# Reading a nanobody interface with a bacterial aspartyl protease

The starting design is a 121-residue nanobody with no reliably predicted position on its target, a bacterial aspartyl protease. All structures and binding changes here are computed from modelled interfaces, not measured.

Target sequence: MGLTVLDVEVANPAKPGASEKLHFLIDSGVFFAIVPSPVLERLQIRPQPDTEVRFGLWDGSKILRKKGRALFRYGDRAGMSDVVFGEEGDCVLLSTQTLEALGLRLDPLRRELRPLPTIPAPSAARQARTRRKP

Starting nanobody: EVQLVESGGRLVRTGGSLRLSCAASGRTYNTLAVGWFRQAPGKEREVVAAIISSNGRTWHADFVKGRFTISRDNAKNTVYLQMNSLKPEDTAVYYCAAKVREGPYGTEDYWGQGTQVTVSS

Predicted complex (target, then binder):
Amino acid sequence: MGLTVLDVEVANPAKPGASEKLHFLIDSGVFFAIVPSPVLERLQIRPQPDTEVRFGLWDGSKILRKKGRALFRYGDRAGMSDVVFGEEGDCVLLSTQTLEALGLRLDPLRRELRPLPTIPAPSAARQARTRRKP
Amino acid sequence: EVQLVESGGRLVRTGGSLRLSCAASGRTYNTLAVGWFRQAPGKEREVVAAIISSNGRTWHADFVKGRFTISRDNAKNTVYLQMNSLKPEDTAVYYCAAKVREGPYGTEDYWGQGTQVTVSS
Repeated sequence: MGLTVLDVEVANPAKPGASEKLHFLIDSGVFFAIVPSPVLERLQIRPQPDTEVRFGLWDGSKILRKKGRALFRYGDRAGMSDVVFGEEGDCVLLSTQTLEALGLRLDPLRRELRPLPTIPAPSAARQARTRRKP
Repeated sequence: EVQLVESGGRLVRTGGSLRLSCAASGRTYNTLAVGWFRQAPGKEREVVAAIISSNGRTWHADFVKGRFTISRDNAKNTVYLQMNSLKPEDTAVYYCAAKVREGPYGTEDYWGQGTQVTVSS
């Protein structure tokens, strides 16, 4: 069950003339976008060294996923974001990190994308350098 | 958040068959694996079978090999445990669990409340 679907282009920043458009589910609970490995491979995006993510399973085995970086485009917006090399059967997910790289946020009440706010003047009150986990 | 609801547990006789269901709801798209566990009175909880969400590969514990089969219906977001050739030692509360990716390097396990399976002589 997807909450919000968004069509976003994925490209290799070193070869930006080629891209693939994907139907992403927006998931604020993930740190990194997930793109199918064959798409990333066709775009010649390589996994970054030493960035594998390992998840232990109940039988003692592990699931491994590799990470890389990709250029994401939505309309006239673009931004760089981390991406997990998804395996067959993984959802195609767009993370909060990727939305922010595009200058967007998800309004959780209305399920709408909105521009990130522009700060019109310097403020004496400063937000914390990191947000607390929800 | 993932919510799991087991169903299908009941009293059956030795040699009988039973199918358990585990219906998942909530934010299920980050699920890495779904498994069945059981706990008999006075014993530790043990893994019975598991299915990897990304590729559908299955694993079954040796003590149920050839008798139990885990499967998934993608359209219904439901995982099943088909239990054949049941023995009295299969009597237990059966739990469904999902291992869900939470953040870049971590997982959380979500559990159902369990369903009782009783196998009479």

Numbering is sequential along each chain, not by an antibody scheme. Each variant mutates the parent sequence, meaning the best binder so far.

## 1. W59H/A97Y

Could W59H/A97Y weaken the interaction with the target? Yes, it is predicted to. The binder gets a smaller, more polar ring in CDR2 and a much bulkier residue at the base of CDR3. Neither design has a dependable pose, so contacts cannot explain the loss, and neither mutation can be singled out.

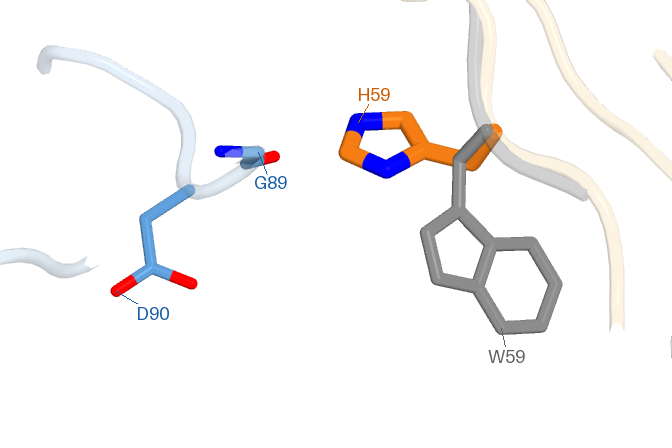
W59H near target G89 and D90, with the old binder laid onto the new pose, the old side chain gray, the new one orange and target residues blue. Only one of the repeated predictions is pictured each time, with dashes for its possible hydrogen bonds; the description keeps to bonds found in a majority of the models.

## 2. G35Y

If G35Y were made, would you expect a stronger or weaker binder? Weaker, by prediction. A large ring replaces glycine at the end of CDR1. It may crowd its neighbours, though the binder's placement is too uncertain to tell.

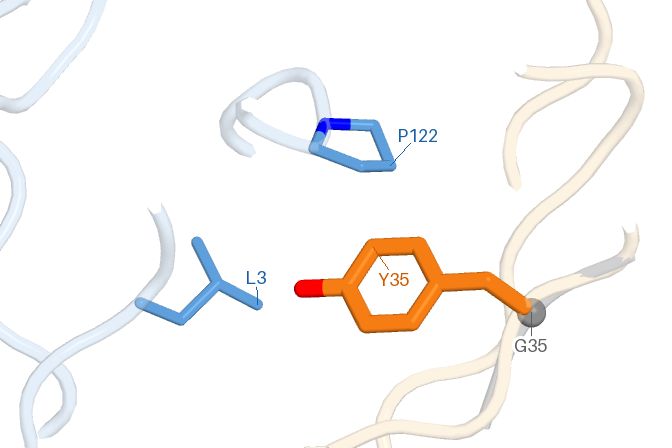
G35Y near target L3 and P122, with the old binder laid onto the new pose.

## 3. A33I

Does A33I make the binder stick better? No, modelled binding gets worse. This CDR1 mutation adds a branched hydrophobic side chain, but there are no trustworthy contacts to interpret.

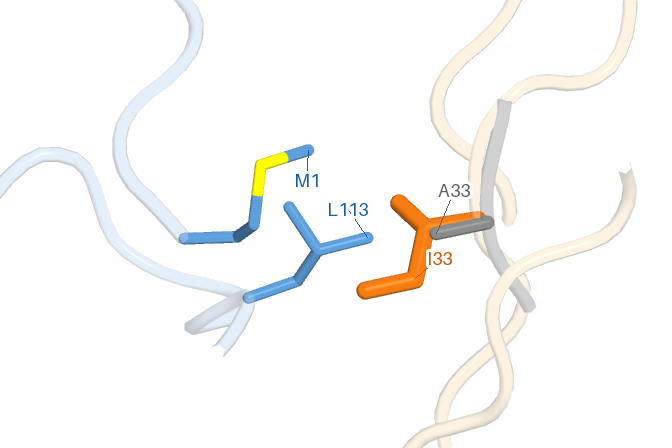
A33I near target M1 and L113, with the old binder laid onto the new pose.

## 4. G103Y

What is your verdict on G103Y: tighter, looser or the same? Looser, the prediction says. Tyrosine adds bulk to CDR3 and restricts its backbone. Either could matter, but the pose remains unresolved.

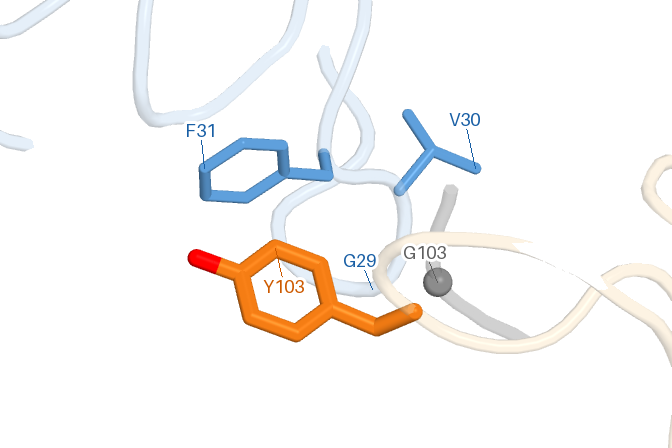
G103Y with target G29, V30 and F31.

## 5. A33L

What happens when the binder carries A33L? Predicted binding deteriorates, again without a reliable pose. Both leucine and isoleucine fare worse than alanine, suggesting that this CDR1 position has little use for hydrophobic bulk.

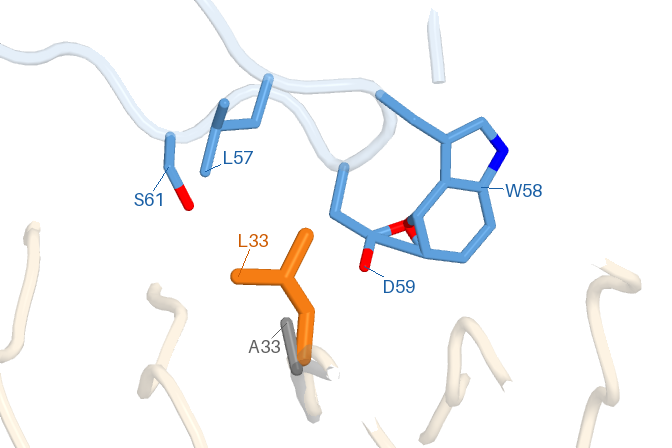
A33L near target L57, W58, D59 and S61, with the old binder laid onto the new pose.

## 6. Y29F/R101M

How would you summarise the effect of Y29F/R101M? Predicted binding is essentially unaltered. Removing a hydroxyl from CDR1 and a positive charge from CDR3 leaves the placement uncertain, and neither mutation is kept.

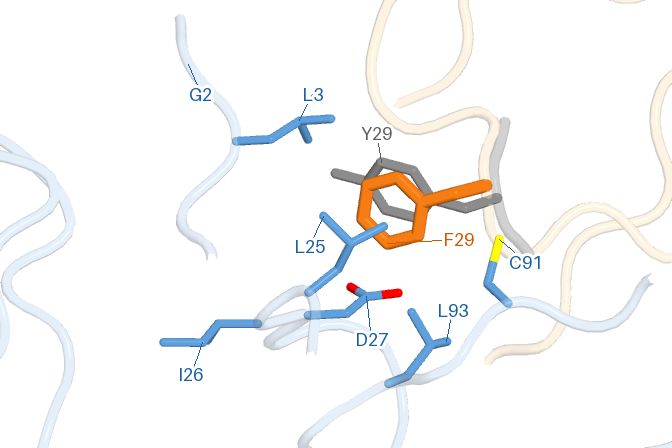
Y29F with target L3, L25, D27, C91 and L93.

## 7. A97L

Could A97L weaken the interaction? Yes, that is the expected result. As with the earlier tyrosine, a larger residue at binder position 97 accompanies a loss. Space may be limited at the base of CDR3, though no dependable contacts confirm it.

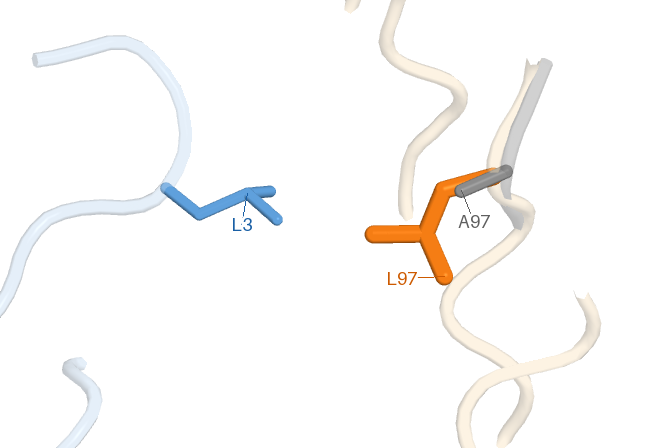
A97L near target L3, with the old binder laid onto the new pose.

## 8. E108Y

Would you call a binder with E108Y stronger or weaker? Weaker, as modelled. CDR3 trades a negative charge for an aromatic ring, and the unsettled pose offers no explanation. The starting design is still the parent sequence.

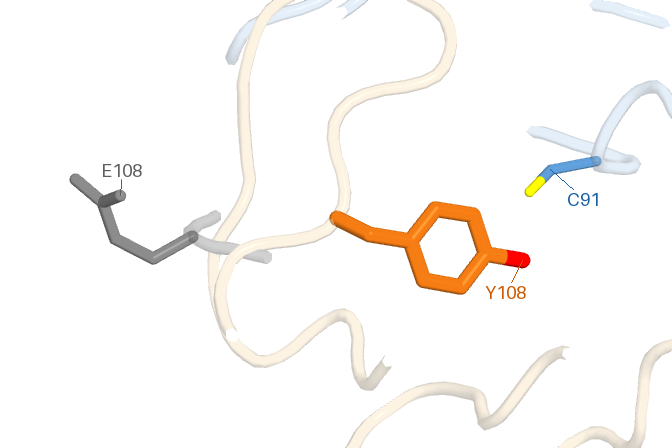
E108Y near target C91, with the old binder laid onto the new pose.

## 9. I52R/Y105N

In your view, does I52R/Y105N help the binder stick? Yes, predicted binding improves, and the nanobody now takes a credible pose. In CDR2, R52 rests against target strand residues L57 and I63, which plausibly suit arginine's long hydrocarbon stem. In CDR3, N105 only grazes the target from E52 to F55. The gain could come from adding arginine, removing tyrosine or both. The pair enters the parent sequence.

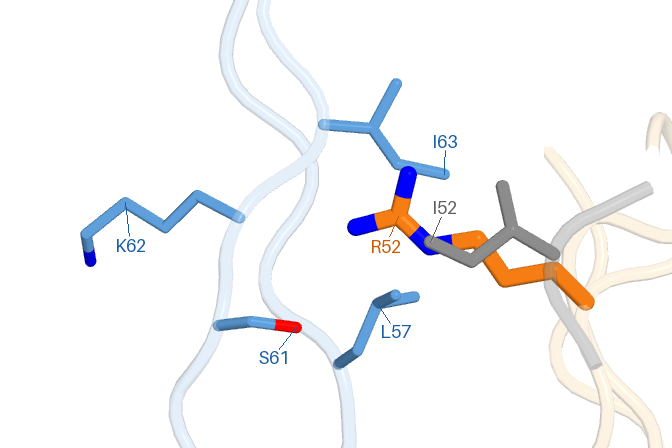
I52R with target L57, S61, K62 and I63.

## 10. L32P

Is binding tighter, looser or the same with L32P? Looser, by prediction. In the parent sequence, L32 of CDR1 lies against the hydrophobic target residues F55 and I63. With proline, the binder's placement becomes uncertain again. Proline probably lacks the reach to cover this patch and may also distort the loop, so leucine stays.

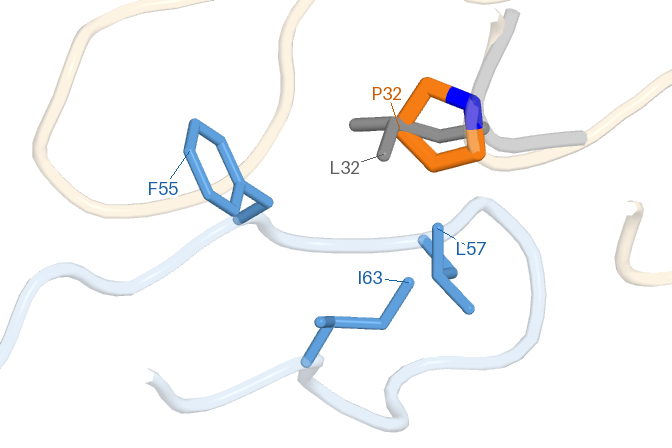
L32P near target F55, L57 and I63, with the variant laid onto the earlier design's pose.

## 11. P104Y

What does P104Y do to binding? It is predicted to improve. Both residues sit against F31 and F32 in a target loop, but with tyrosine, neighbouring binder G103 gains backbone-to-backbone hydrogen bonds to target G29 and F31. An aromatic ring may suit the two phenylalanines better, while removing proline may let CDR3 settle closer. P104Y is carried forward.

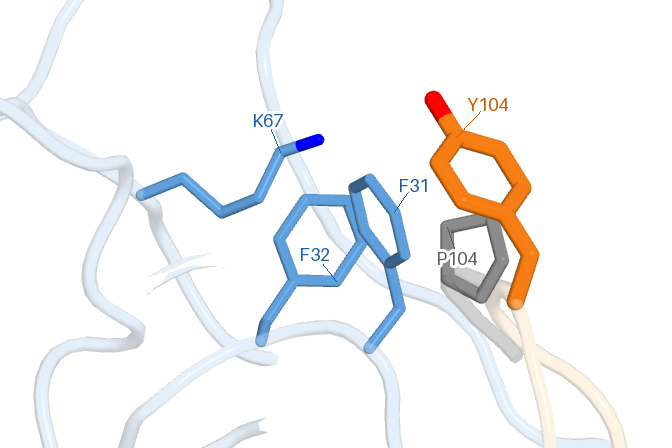
P104Y with target F31, F32 and K67.

## 12. N30R/D109S

How would you sum up N30R/D109S? Predicted binding is greatly reduced. In CDR1, N30 hydrogen-bonds to target D27. Its replacement, R30, makes a salt bridge there and touches target G29 and V30, but binder R27 loses its own bridge to that aspartate.

In CDR3, D109 lies against target W58 and hydrogen-bonds to it, whereas serine hardly reaches it. The variant thus seems to swap one salt bridge for another while loosening its hold on the tryptophan. Each mutation's share is unknown, and both are dropped.

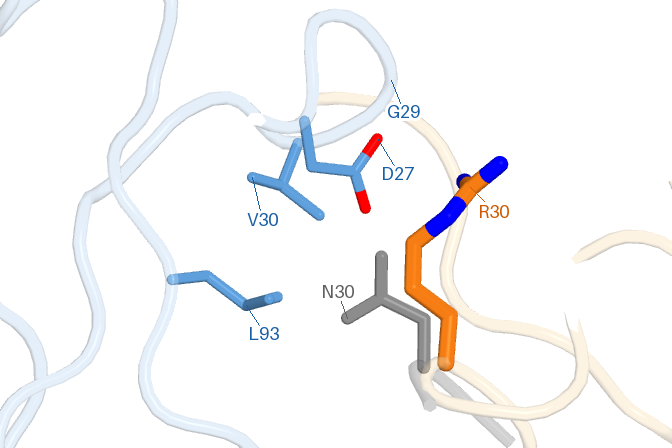
N30R with target D27, G29, V30 and L93.

## 13. R101P

Could R101P weaken the interaction? Unlikely; it is predicted to stay similar. R101 in CDR3 contacts target V30, I34 and F55, while proline keeps only F55. The hydrogen bonds from binder N30 to target D27 and from binder G103 to target G29 and F31 also disappear. The contacts do not explain why this costs so little. The parent sequence keeps arginine.

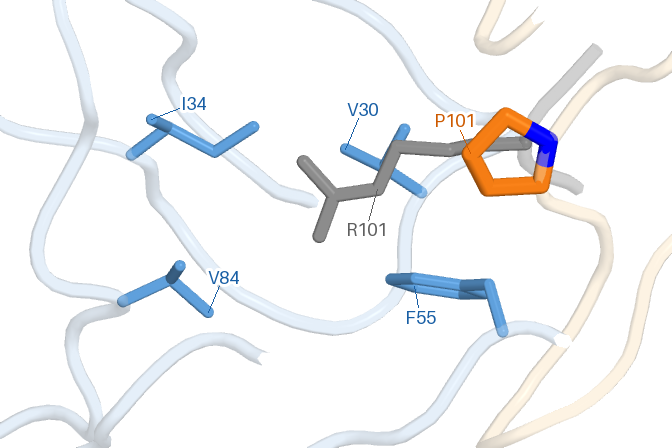
R101P with target V30, I34, F55 and V84.

## 14. S54H

If S54H were made, would the binder be stronger or weaker? Stronger, as computed. This CDR2 serine hydrogen-bonds to target R65, while histidine instead fits against target I63 and G89. Its ring may cover the space between strand and loop well enough to outweigh a hydrogen bond for which water can compete. S54H joins the parent sequence.

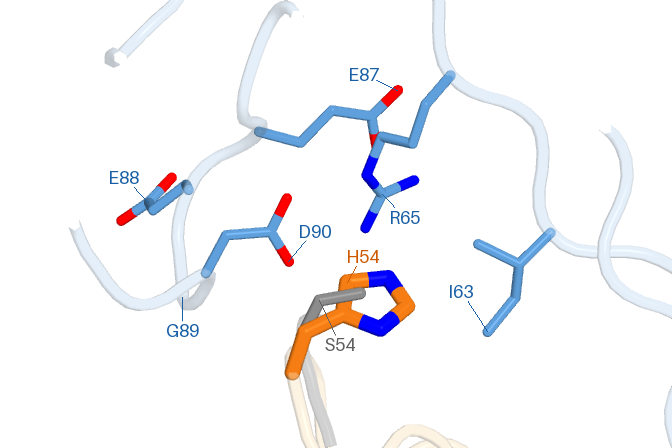
S54H with target I63, R65 and E87 through D90.

## 15. A98R

Does A98R make the binder hold on better? No, predicted binding worsens. At this CDR3 position, alanine and arginine both merely brush target W58, and binder A33 gains a contact with that tryptophan. These contacts do not account for the loss, though a long, charged side chain may be awkward at the loop's base. Alanine stays.

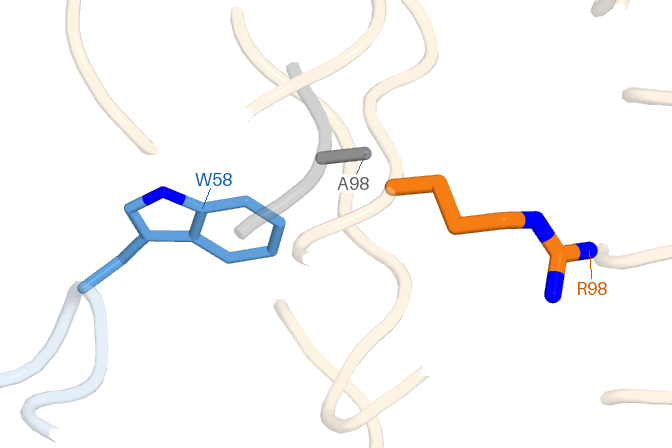
A98R with target W58.

## 16. N30L

What is your call on N30L: tighter, looser or the same? Tighter, in the prediction. The CDR1 asparagine's hydrogen bond to target D27 gives way to leucine's contacts with target V30, C91 and L93. These form a nonpolar patch, and covering it is probably worth more than the lost bond. N30L is carried forward.

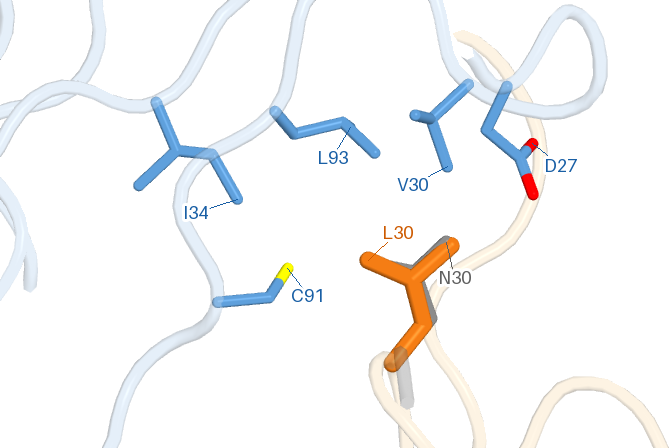
N30L with target D27, V30, I34, C91 and L93.

## 17. R52N/T107V

What happens when the binder carries R52N/T107V? Predicted binding deteriorates sharply. Binder R52 lies along target L57 and I63 and hydrogen-bonds to target S61 and the backbone of K62. The shorter asparagine keeps only a glancing contact with L57. At CDR3 position 107, threonine and valine both meet target F55.

Elsewhere, binder L32 and R101 lose target F55, and binder K99 loses target G56. Binder A33 gains target W58, and R101 gains target I34 and a salt bridge to D90, apparently without compensating. Losing arginine's reach is a plausible cause, but T107V may contribute. Neither mutation is kept.

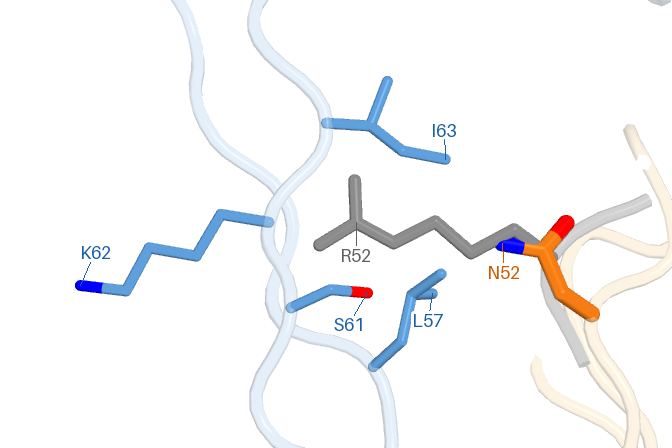
R52N with target L57, S61, K62 and I63.

## 18. R101K/G103L

What is the consequence of R101K/G103L, in brief? Much reduced binding is predicted. Lysine preserves arginine's contact with target F55. Leucine touches target V30 and F31, but glycine's backbone hydrogen bonds to target G29 and F31 are gone. Binder Y104 loses target F32 and binder L32 loses target I63, while binder N105 and A50 gain target F32 and W58, respectively.

A side chain at position 103 may push CDR3 out of shape. That would fit the earlier G103Y loss, although this variant does not isolate G103L. The parent sequence is unchanged.

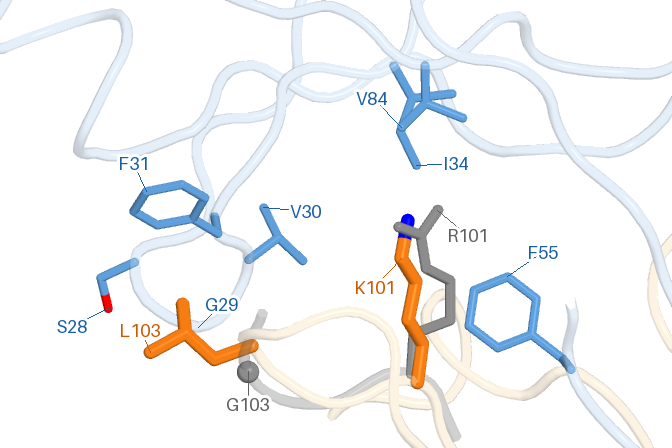
R101K/G103L with target G29, V30, F31, I34 and F55.

## What this target wants from a binder

The best design overall carries N30L/I52R/S54H/P104Y/Y105N. It has a confidently modelled interface and is predicted to bind far better than the start.

Final nanobody: EVQLVESGGRLVRTGGSLRLSCAASGRTYLTLAVGWFRQAPGKEREVVAAIRSHNGRTWHADFVKGRFTISRDNAKNTVYLQMNSLKPEDTAVYYCAAKVREGYNGTEDYWGQGTQVTVSS

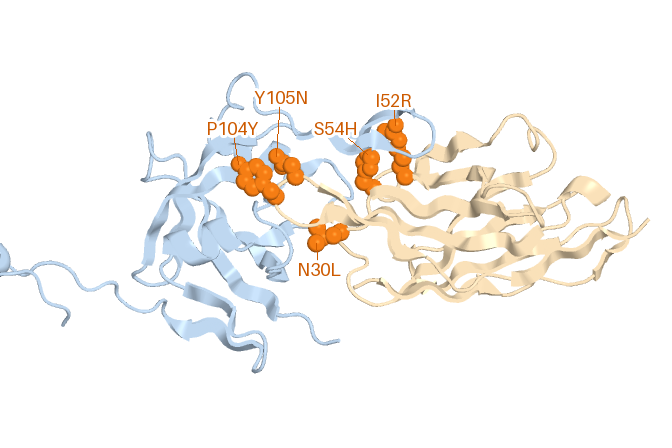
The whole final complex, with the target pale blue, the binder pale orange and side chains that differ from the start as orange spheres.

In CDR1, the predictions favor hydrophobic cover with polar contacts alongside. Binder Y29 and L30 share the target patch around C91 and L93, binder L32 covers target F55 and I63, and binder R27 and Y29 engage target D27. In CDR2, they favor a long arginine at 52, whose stem and tip can both meet the target, and a histidine ring at 54 against target I63 and G89.

In CDR3, they favor glycine at 103, pairing with the target backbone, and an aromatic residue at 104 against target F31 and F32. Binder R101 and T107 meet target F55, though position 101 tolerates change. Target W58 is surrounded by binder A97, K99, the hydrogen-bonding D109 and framework F37.

The predictions disfavor proline at binder position 32 and the larger residues tried at 33, 35, 97, 98 and 103, mostly judged without a reliable pose. They also caution against shortening R52 or D109, although those large losses come from paired mutations.